# Shaping a minibinder against BolA

Our target is the DNA-binding transcriptional regulator BolA from Haemophilus influenzae: MSIQQIIEQKIQKEFQPHFLAIENESHLHHSNRGSESHFKCVIVSADFKNIRKVQRHQRIYQLLNEELNHSIHALALHLFTPEEWKAQNETVPHSTKCAGIGR

We start from this 88-residue minibinder: SAEEDHRIVLGMMEDLARAYDSLLNEESKAVVREVLRRAEAAGPSVARQKELLAFARQKFREAPPEATEFRDLLKRWISLIEVFLDDQ

Predicted complex (target, then binder):
């Protein structure tokens, strides 16, 4: 099972998210850990309601602790309630790292 | 609380540094240690965390373009510091 599939399964089980997108960004980096080292995650879940943004990040870091210590180097997180997600027209900032401008 | 948020952010910054350690050269590791020292010393102070943010952003601007993993770590750290400040 790929690292991306493991991450997806853990997030689905824990948060049952309204929306989940996981993007492998490893191709934007030169890494000696192979093709599954850098991920971007957009997670939209009602479970984030009334939770401070720092605490939302902490919950993800705790859920994926094993993967962060052994498999992945970086995890870019965009964490919203459904209400927050709708308020920004269901979009996230585009990543411009290494792949150039405007990816 | 700001004190709890600071402890959480510092811990996440330390975890990220550990994940990147094998990818960084010694010059980058020295900057990593200095940023972490400043992060811990800043504590929950909004003013000191803003100074830390400015320092981290300056180190990102100074980093060679080819130091891709070091620059990525700094970007992740900058984002976490911004998340802390946003909660205040």
């Amino acid at each position: 099972m790929s690292i991306q599939q493991i991450i997806e399964q853990k997030i689905q089980k824990e948060f049952q998210p309204h929306f989940l997108a996981i993007e492998n960004e490893s191709h934007l980096h030169h890494s000696n850990r192979g093709s599954e080292s850098h991920f971007k995650c957009v997670i939209v879940s009602a479970d984030f309601k009334n939770i401070r943004k720092v605490q939302r990040h902490q919950r993800i870091y705790q859920l994926l602790n094993e993967e962060l210590n052994h498999s992945i180097h970086a995890l870019a997180l965009h964490l919203f309630t459904p209400e927050e997600w709708k308020a920004q027209n269901e979009t996230v900032p585009h990543s411009t790292k290494c792949a150039g401008i405007g990816r | 609380s700001a004190e709890e948020d600071h402890r959480i952010v510092l811990g996440m910054m330390e975890d990220l540094a550990r994940a990147y350690d094998s990818l960084l050269n010694e010059e980058s590791k020295a900057v990593v240690r200095e940023v972490l020292r400043r992060a811990e010393a800043a504590g929950p102070s909004v003013a000191r965390q803003k100074e830390l943010l400015a320092f981290a952003r300056q180190k990102f601007r100074e980093a060679p373009p080819e130091a891709t993993e070091f620059r990525d770590l700094l970007k992740r750290w900058i984002s976490l510091i911004e998340v802390f400040l946003d909660d205040q």

Let's look at the site. BolA presents a helical face, with V54, H57, Q58 and Y61 beside the positively charged R52 and K53. It also offers a strand carrying A74 and loops carrying H29, R33 and H73. The binder meets this surface with helices 1 and 4.

Every structure and outcome here comes from a model that predicts structures, and no binding has been measured. Each round mutates the binder's parent sequence, meaning the best design so far.

## Around the target's Y61 and A74

Round 1 combines M12L, R76L and L80F, and is predicted to strengthen binding greatly. On helix 1, L12 keeps methionine's contacts with the target's Q58 and Y61 but leaves H57. On helix 4, L76 rests against the target's A74 instead of A76, and F80 settles against Y61, which leucine only grazed. Trading a charged side chain for a nonpolar one plausibly suits this patch, though no mutation can take the credit alone. All three enter the parent sequence.

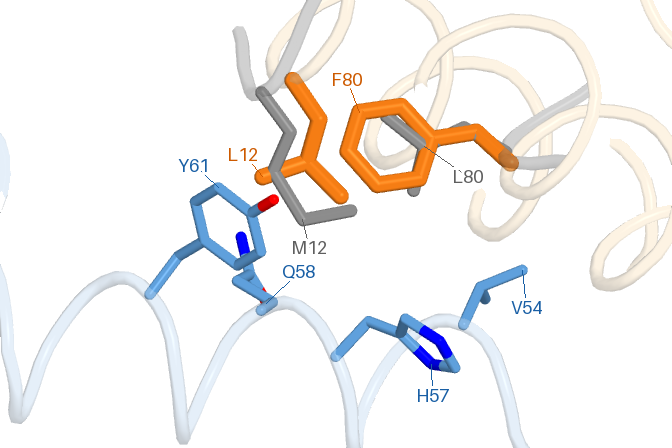
M12L and L80F beside the target's H57, Q58 and Y61, with old side chains gray, new ones orange and target residues blue. Here and below, any dashes link polar atoms that lie close in one sampled model; the discussion ignores those that don't recur across predictions.

Round 2 tries D15Q, F60Y and L76M, and predicted affinity is about the same. Q15 gains a hydrogen bond to the target's N65, Y60 on helix 3 reaches its I101 and G102, and M76 meets A74 as leucine did. The added contacts bring no evident benefit, so we keep the parent sequence.

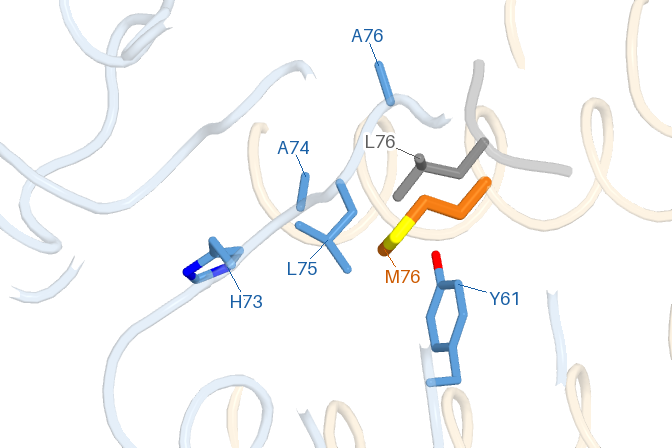
L76M near the target's Y61, H73 and A74.

In round 3, E26P with L76M is predicted to be harmless, with no gain to carry forward. Position 26, on helix 2, has no lasting contact either way, and methionine again covers the target's A74. Position 76 seems to accept either nonpolar side chain.

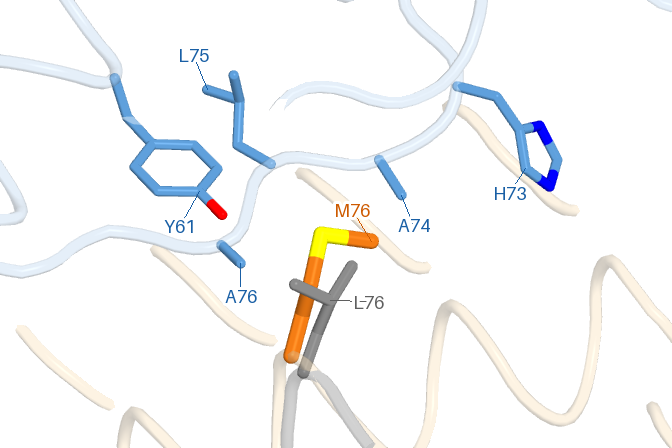
L76M alongside the target's A74, L75 and A76.

Round 4 makes V9I, L12M and L76M, leaving predicted binding essentially unchanged. The larger I9 still sits on the target's V54, M12 regains its H57, and M76 stays on A74. These conservative swaps preserve the nonpolar surface, and none is adopted.

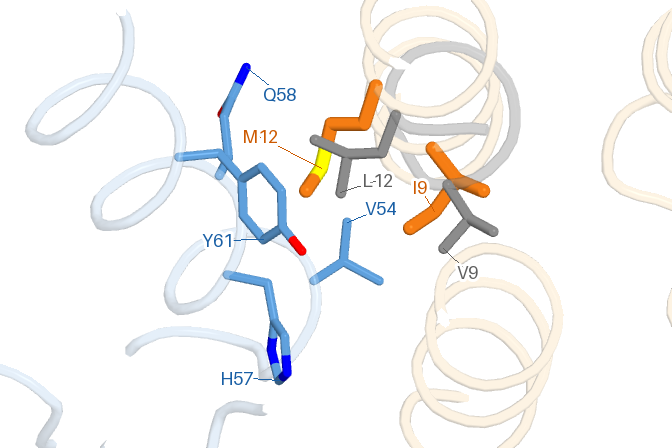
L12M and V9I facing the target's V54, H57, Q58 and Y61.

## The ends and flank of helix 4

Round 5 brings R57I, D72L and D87S, and is predicted to bind about as tightly as the parent sequence, which stays. I57 finds the target's C98. L72 exchanges hydrogen bonds to the target's H29 and H38 for packing against H29 and A74. The shorter S87 still bonds to the target's V54 backbone but loses that of K53. Gains and losses may cancel.

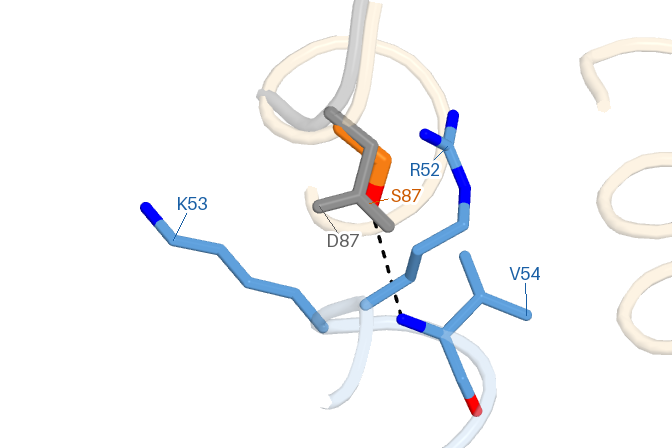
D87S beside the target's R52, K53 and V54.

Round 6, with S28E, R57K and K75A, is predicted to be neutral and is set aside. Positions 28 and 57 make no regular contact before or after. Position 75 goes from brushing the target's H29 to brushing C98, so there is probably little to disturb.

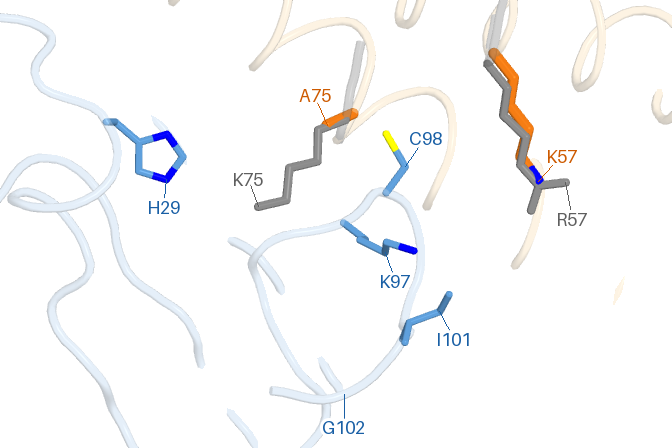
K75A and R57K with the target's H29, C98 and I101.

## Helix 1 and the target's H73 loop

Round 7 introduces D15Q, Y20R and L76M, and the design is predicted to bind more tightly. Y20 made a hydrogen bond to the target's H73 backbone. R20 keeps it, lies against H73 and also reaches the backbone of L68. Q15 bonds to the target's N65, while M76 touches Y61 as well as A74.

Which change matters? We saw D15Q and L76M in round 2 without benefit, so arginine is the likeliest contributor, though it is not tested alone. Its long side chain ends in hydrogen-bond donors well suited to backbone carbonyls. We carry all three forward.

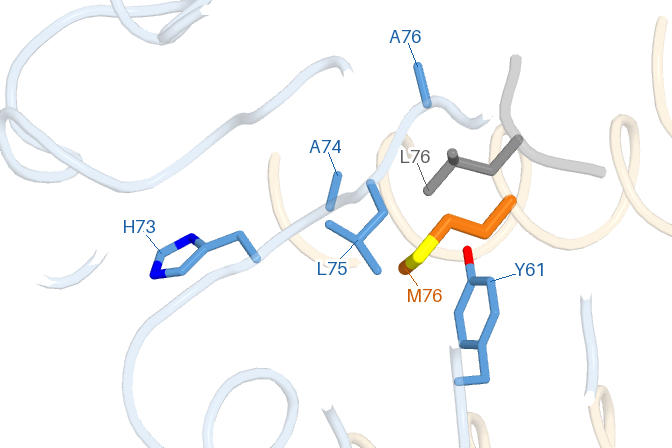
L76M with the target's Y61 and the stretch from H73 to A76.

Round 8 tests S1Y, L12H and R20D, and predicted affinity is far lower. Y1 leans on the target's R52, and H12 puts a polar ring against H57, Q58 and Y61. D20 bonds to the target's H73 but loses arginine's backbone bonds, as we might expect from a carboxylate that cannot donate them. The binder also shifts on the target. Either H12 or D20 could be responsible, and we keep none of the three.

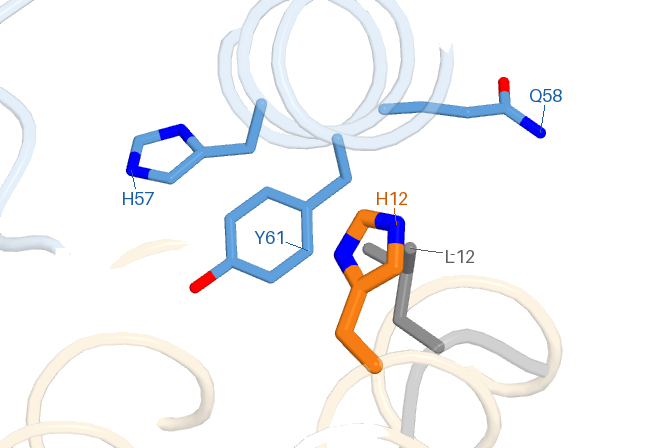
L12H against the target's H57, Q58 and Y61.

Round 9 pairs E4R with S22P and is predicted to leave binding much as it was. Position 4 only skims the target's Q55 with either charge, and position 22 stays off the interface. Salt bridges from the binder's D72 and D86 disappear without apparent cost. The parent sequence stands.

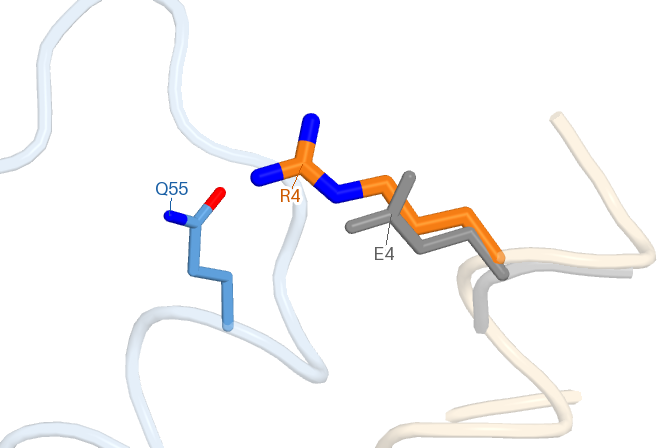
E4R near the target's Q55.

## The target's histidine-rich edge

Round 10 combines L16Y, D72H and K75I, and is predicted to weaken binding sharply. Y16 keeps the target's Y61 and adds L68, while I75 remains peripheral. H72 still bonds to the target's H38 and gains H73, but gives up aspartate's salt bridge with R33 and its packing on H38 and A74. Helix 1 also loses some packing. Lost charge at 72 or added bulk at 16 may contribute, and the set is dropped.

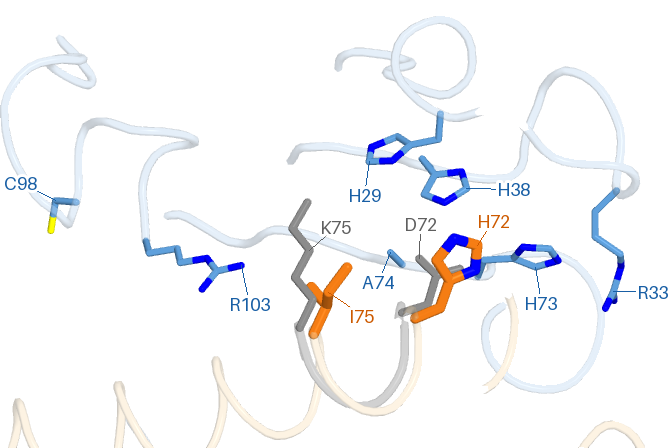
D72H and K75I among the target's R33, H38, H73 and R103.

With T68W and V83Q in round 11, predicted affinity holds level. W68 spreads over the target's H30, S31 and N32, a loop that threonine hardly reached. The polar Q83 retains the target's K53 and H57 but loses V54. One change may offset the other, and neither is kept.

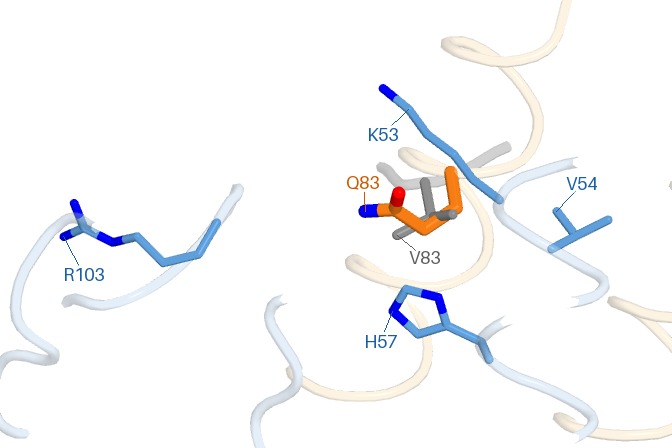
V83Q beside the target's K53, V54 and H57.

Round 12, T68Q with D72H, is predicted to diminish binding slightly, so the parent sequence remains. Q68 makes only glancing contact. H72 holds the target's H38 and A74 this time, but again lacks the R33 salt bridge. Aspartate seems preferable to histidine here, although this small penalty suggests that D72H does not explain all of round 10.

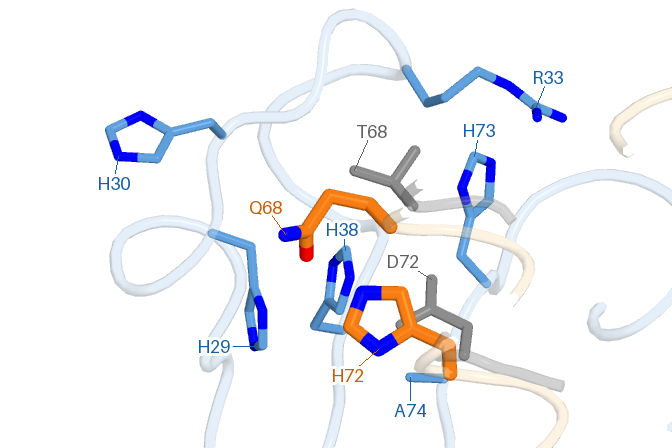
D72H and T68Q near the target's H29, R33, H38 and A74.

## Along the target's helical face

Round 13 makes V9M and D86Y, a pair predicted to be harmful. M9 largely loses touch with the target's V54, where valine and isoleucine both fitted. Y86 still lies against the target's K53 but cannot form aspartate's salt bridge. That bridge vanished without cost in round 9, so the poorer fit at 9 may matter too. Both mutations are discarded.

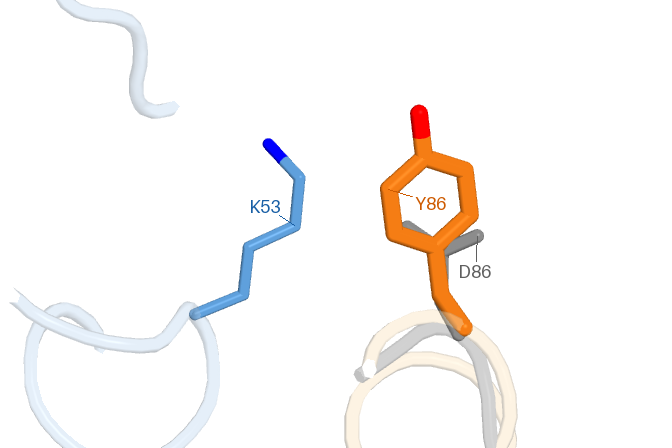
D86Y next to the target's K53.

Round 14 tries L12I, R20M and A41K, and is predicted to bind more weakly. I12 keeps the target's Q58 and Y61, and K41 is away from the interface. M20 still rests on the target's H73 but cannot donate hydrogen bonds to the L68 and H73 backbone. As in round 8, losing arginine's bonds is a plausible cause. We stay with the parent sequence.

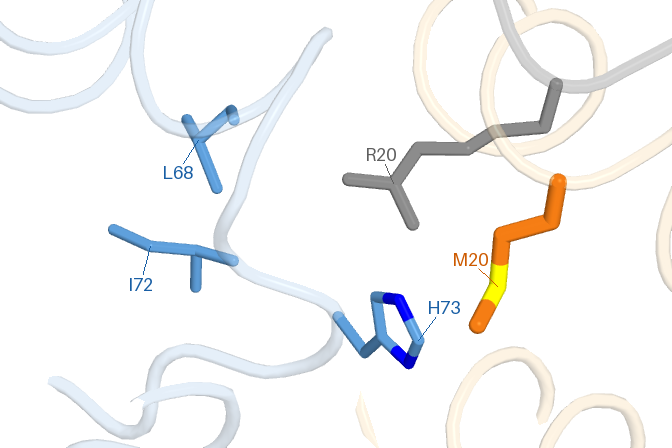
R20M beside the target's L68, I72 and H73.

## The target's S31 loop and the rim of the site

Round 15 pairs T68E with F80L and is predicted to boost binding slightly. Where threonine was marginal, E68 nestles against the target's H30 and S31, bonds to the side chain and backbone of S31, and forms a salt bridge with R33. A carboxylate appears well matched to this polar, basic loop. L80, the starting residue, now touches the target's H57 as well as Y61. We cannot separate their effects, and both join the parent sequence.

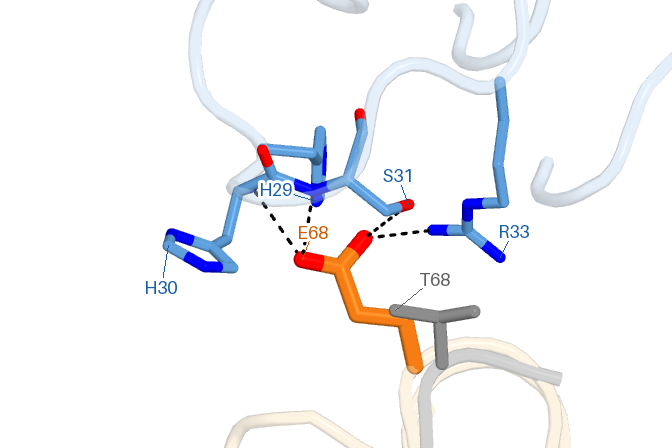
T68E facing the target's H30, S31 and R33.

Round 16 brings S1E, R57Y and E68L, with little change in predicted affinity. The binder's L68 touches the target's S31 and R33 without glutamate's polar bonds. Meanwhile, E1 forms a salt bridge with the target's R52, and Y57 meets its A99 and I101. These may compensate, or glutamate at 68 may add little. Nothing is carried forward.

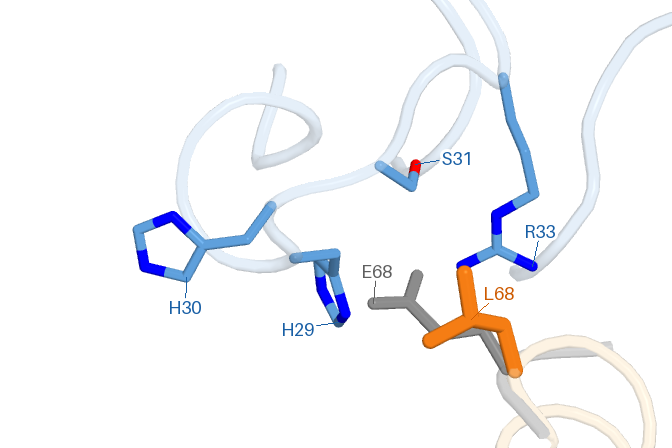
E68L by the target's H30, S31 and R33.

In round 17, Q15T and L16W are predicted to be harmless but no help, and the parent sequence stays. T15 loses the hydrogen bond to the target's N65, while W16 remains on Y61. That bond therefore looks dispensable, and bulk alone at 16 is unlikely to explain round 10.

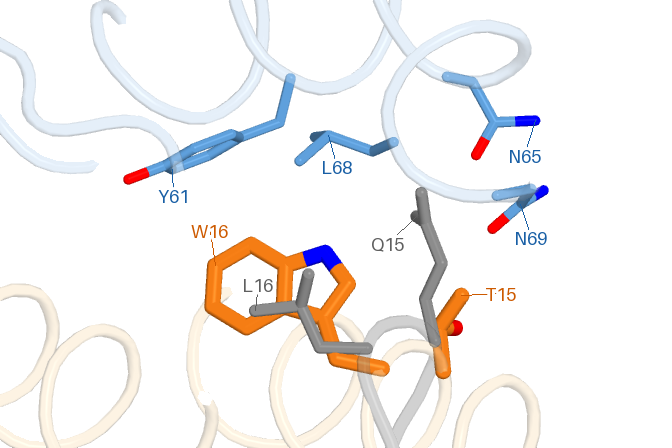
L16W and Q15T near the target's Y61, N65 and L68.

Round 18 combines R57K, E82Y and D87Y, and predicted affinity is lower. K57 reaches the target's I101, and Y82 gains its K97 and C98. Y87 bonds to the target's K53 but loses aspartate's hydrogen bonds to the K53 and V54 backbone. A small acceptor probably suits these amides at the start of a helix, which would also fit the tolerated serine in round 5. We leave these mutations out.

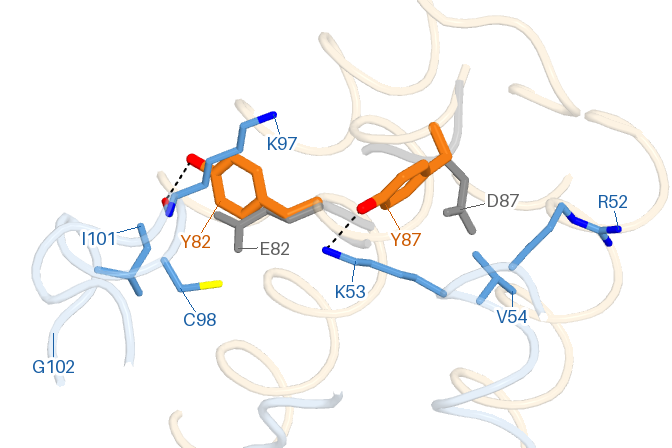
D87Y and E82Y with the target's K53, V54, K97 and C98.

## What BolA asks of a binder

The best design comes from round 15 and carries M12L, D15Q, Y20R, T68E and R76M relative to the start: SAEEDHRIVLGLMEQLARARDSLLNEESKAVVREVLRRAEAAGPSVARQKELLAFARQKFREAPPEAEEFRDLLKMWISLIEVFLDDQ

It is predicted to bind far more tightly than the starting design, and its interface is modelled with confidence.

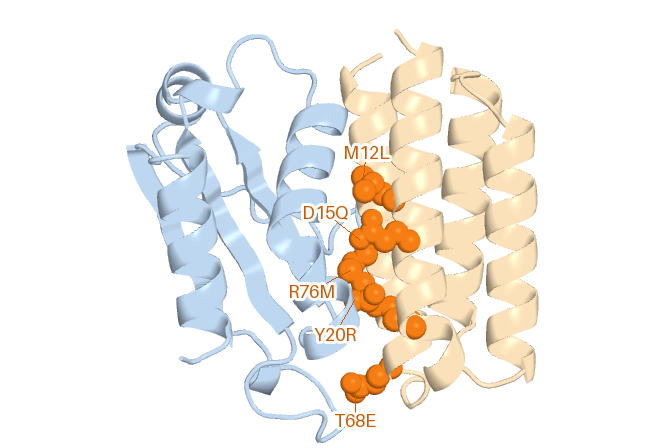
The final complex, with the target pale blue, the binder pale orange and side chains that differ from the start as orange spheres.

So what do the predictions favor? At the center, they favor nonpolar side chains. The binder's I8, V9 and V83 gather around the target's V54, while its L12, L16 and L80 surround the target's Y61. Leucine or methionine serves at 12, and also at 76, over the target's A74.

Around that center, they favor well-placed polar groups. Arginine at 20 donates hydrogen bonds to the backbone of the target's L68, I72 and H73, and aspartate at 87 accepts them from that of K53 and V54. Acidic residues at 4 and 5 face the target's R52, and those at 68, 69 and 72 face its R33, although leucine is tolerated at 68 and 72.

The cautions are inferences, because the mutations come in groups. The predictions disfavor designs with histidine at 12 or 72, aspartate or methionine at 20, methionine at 9, or tyrosine at 16, 86 or 87. Extra contacts with the target's C-terminal tail bring no predicted gain, so the better prospect is to preserve the nonpolar center and the backbone hydrogen bonds on either side of it.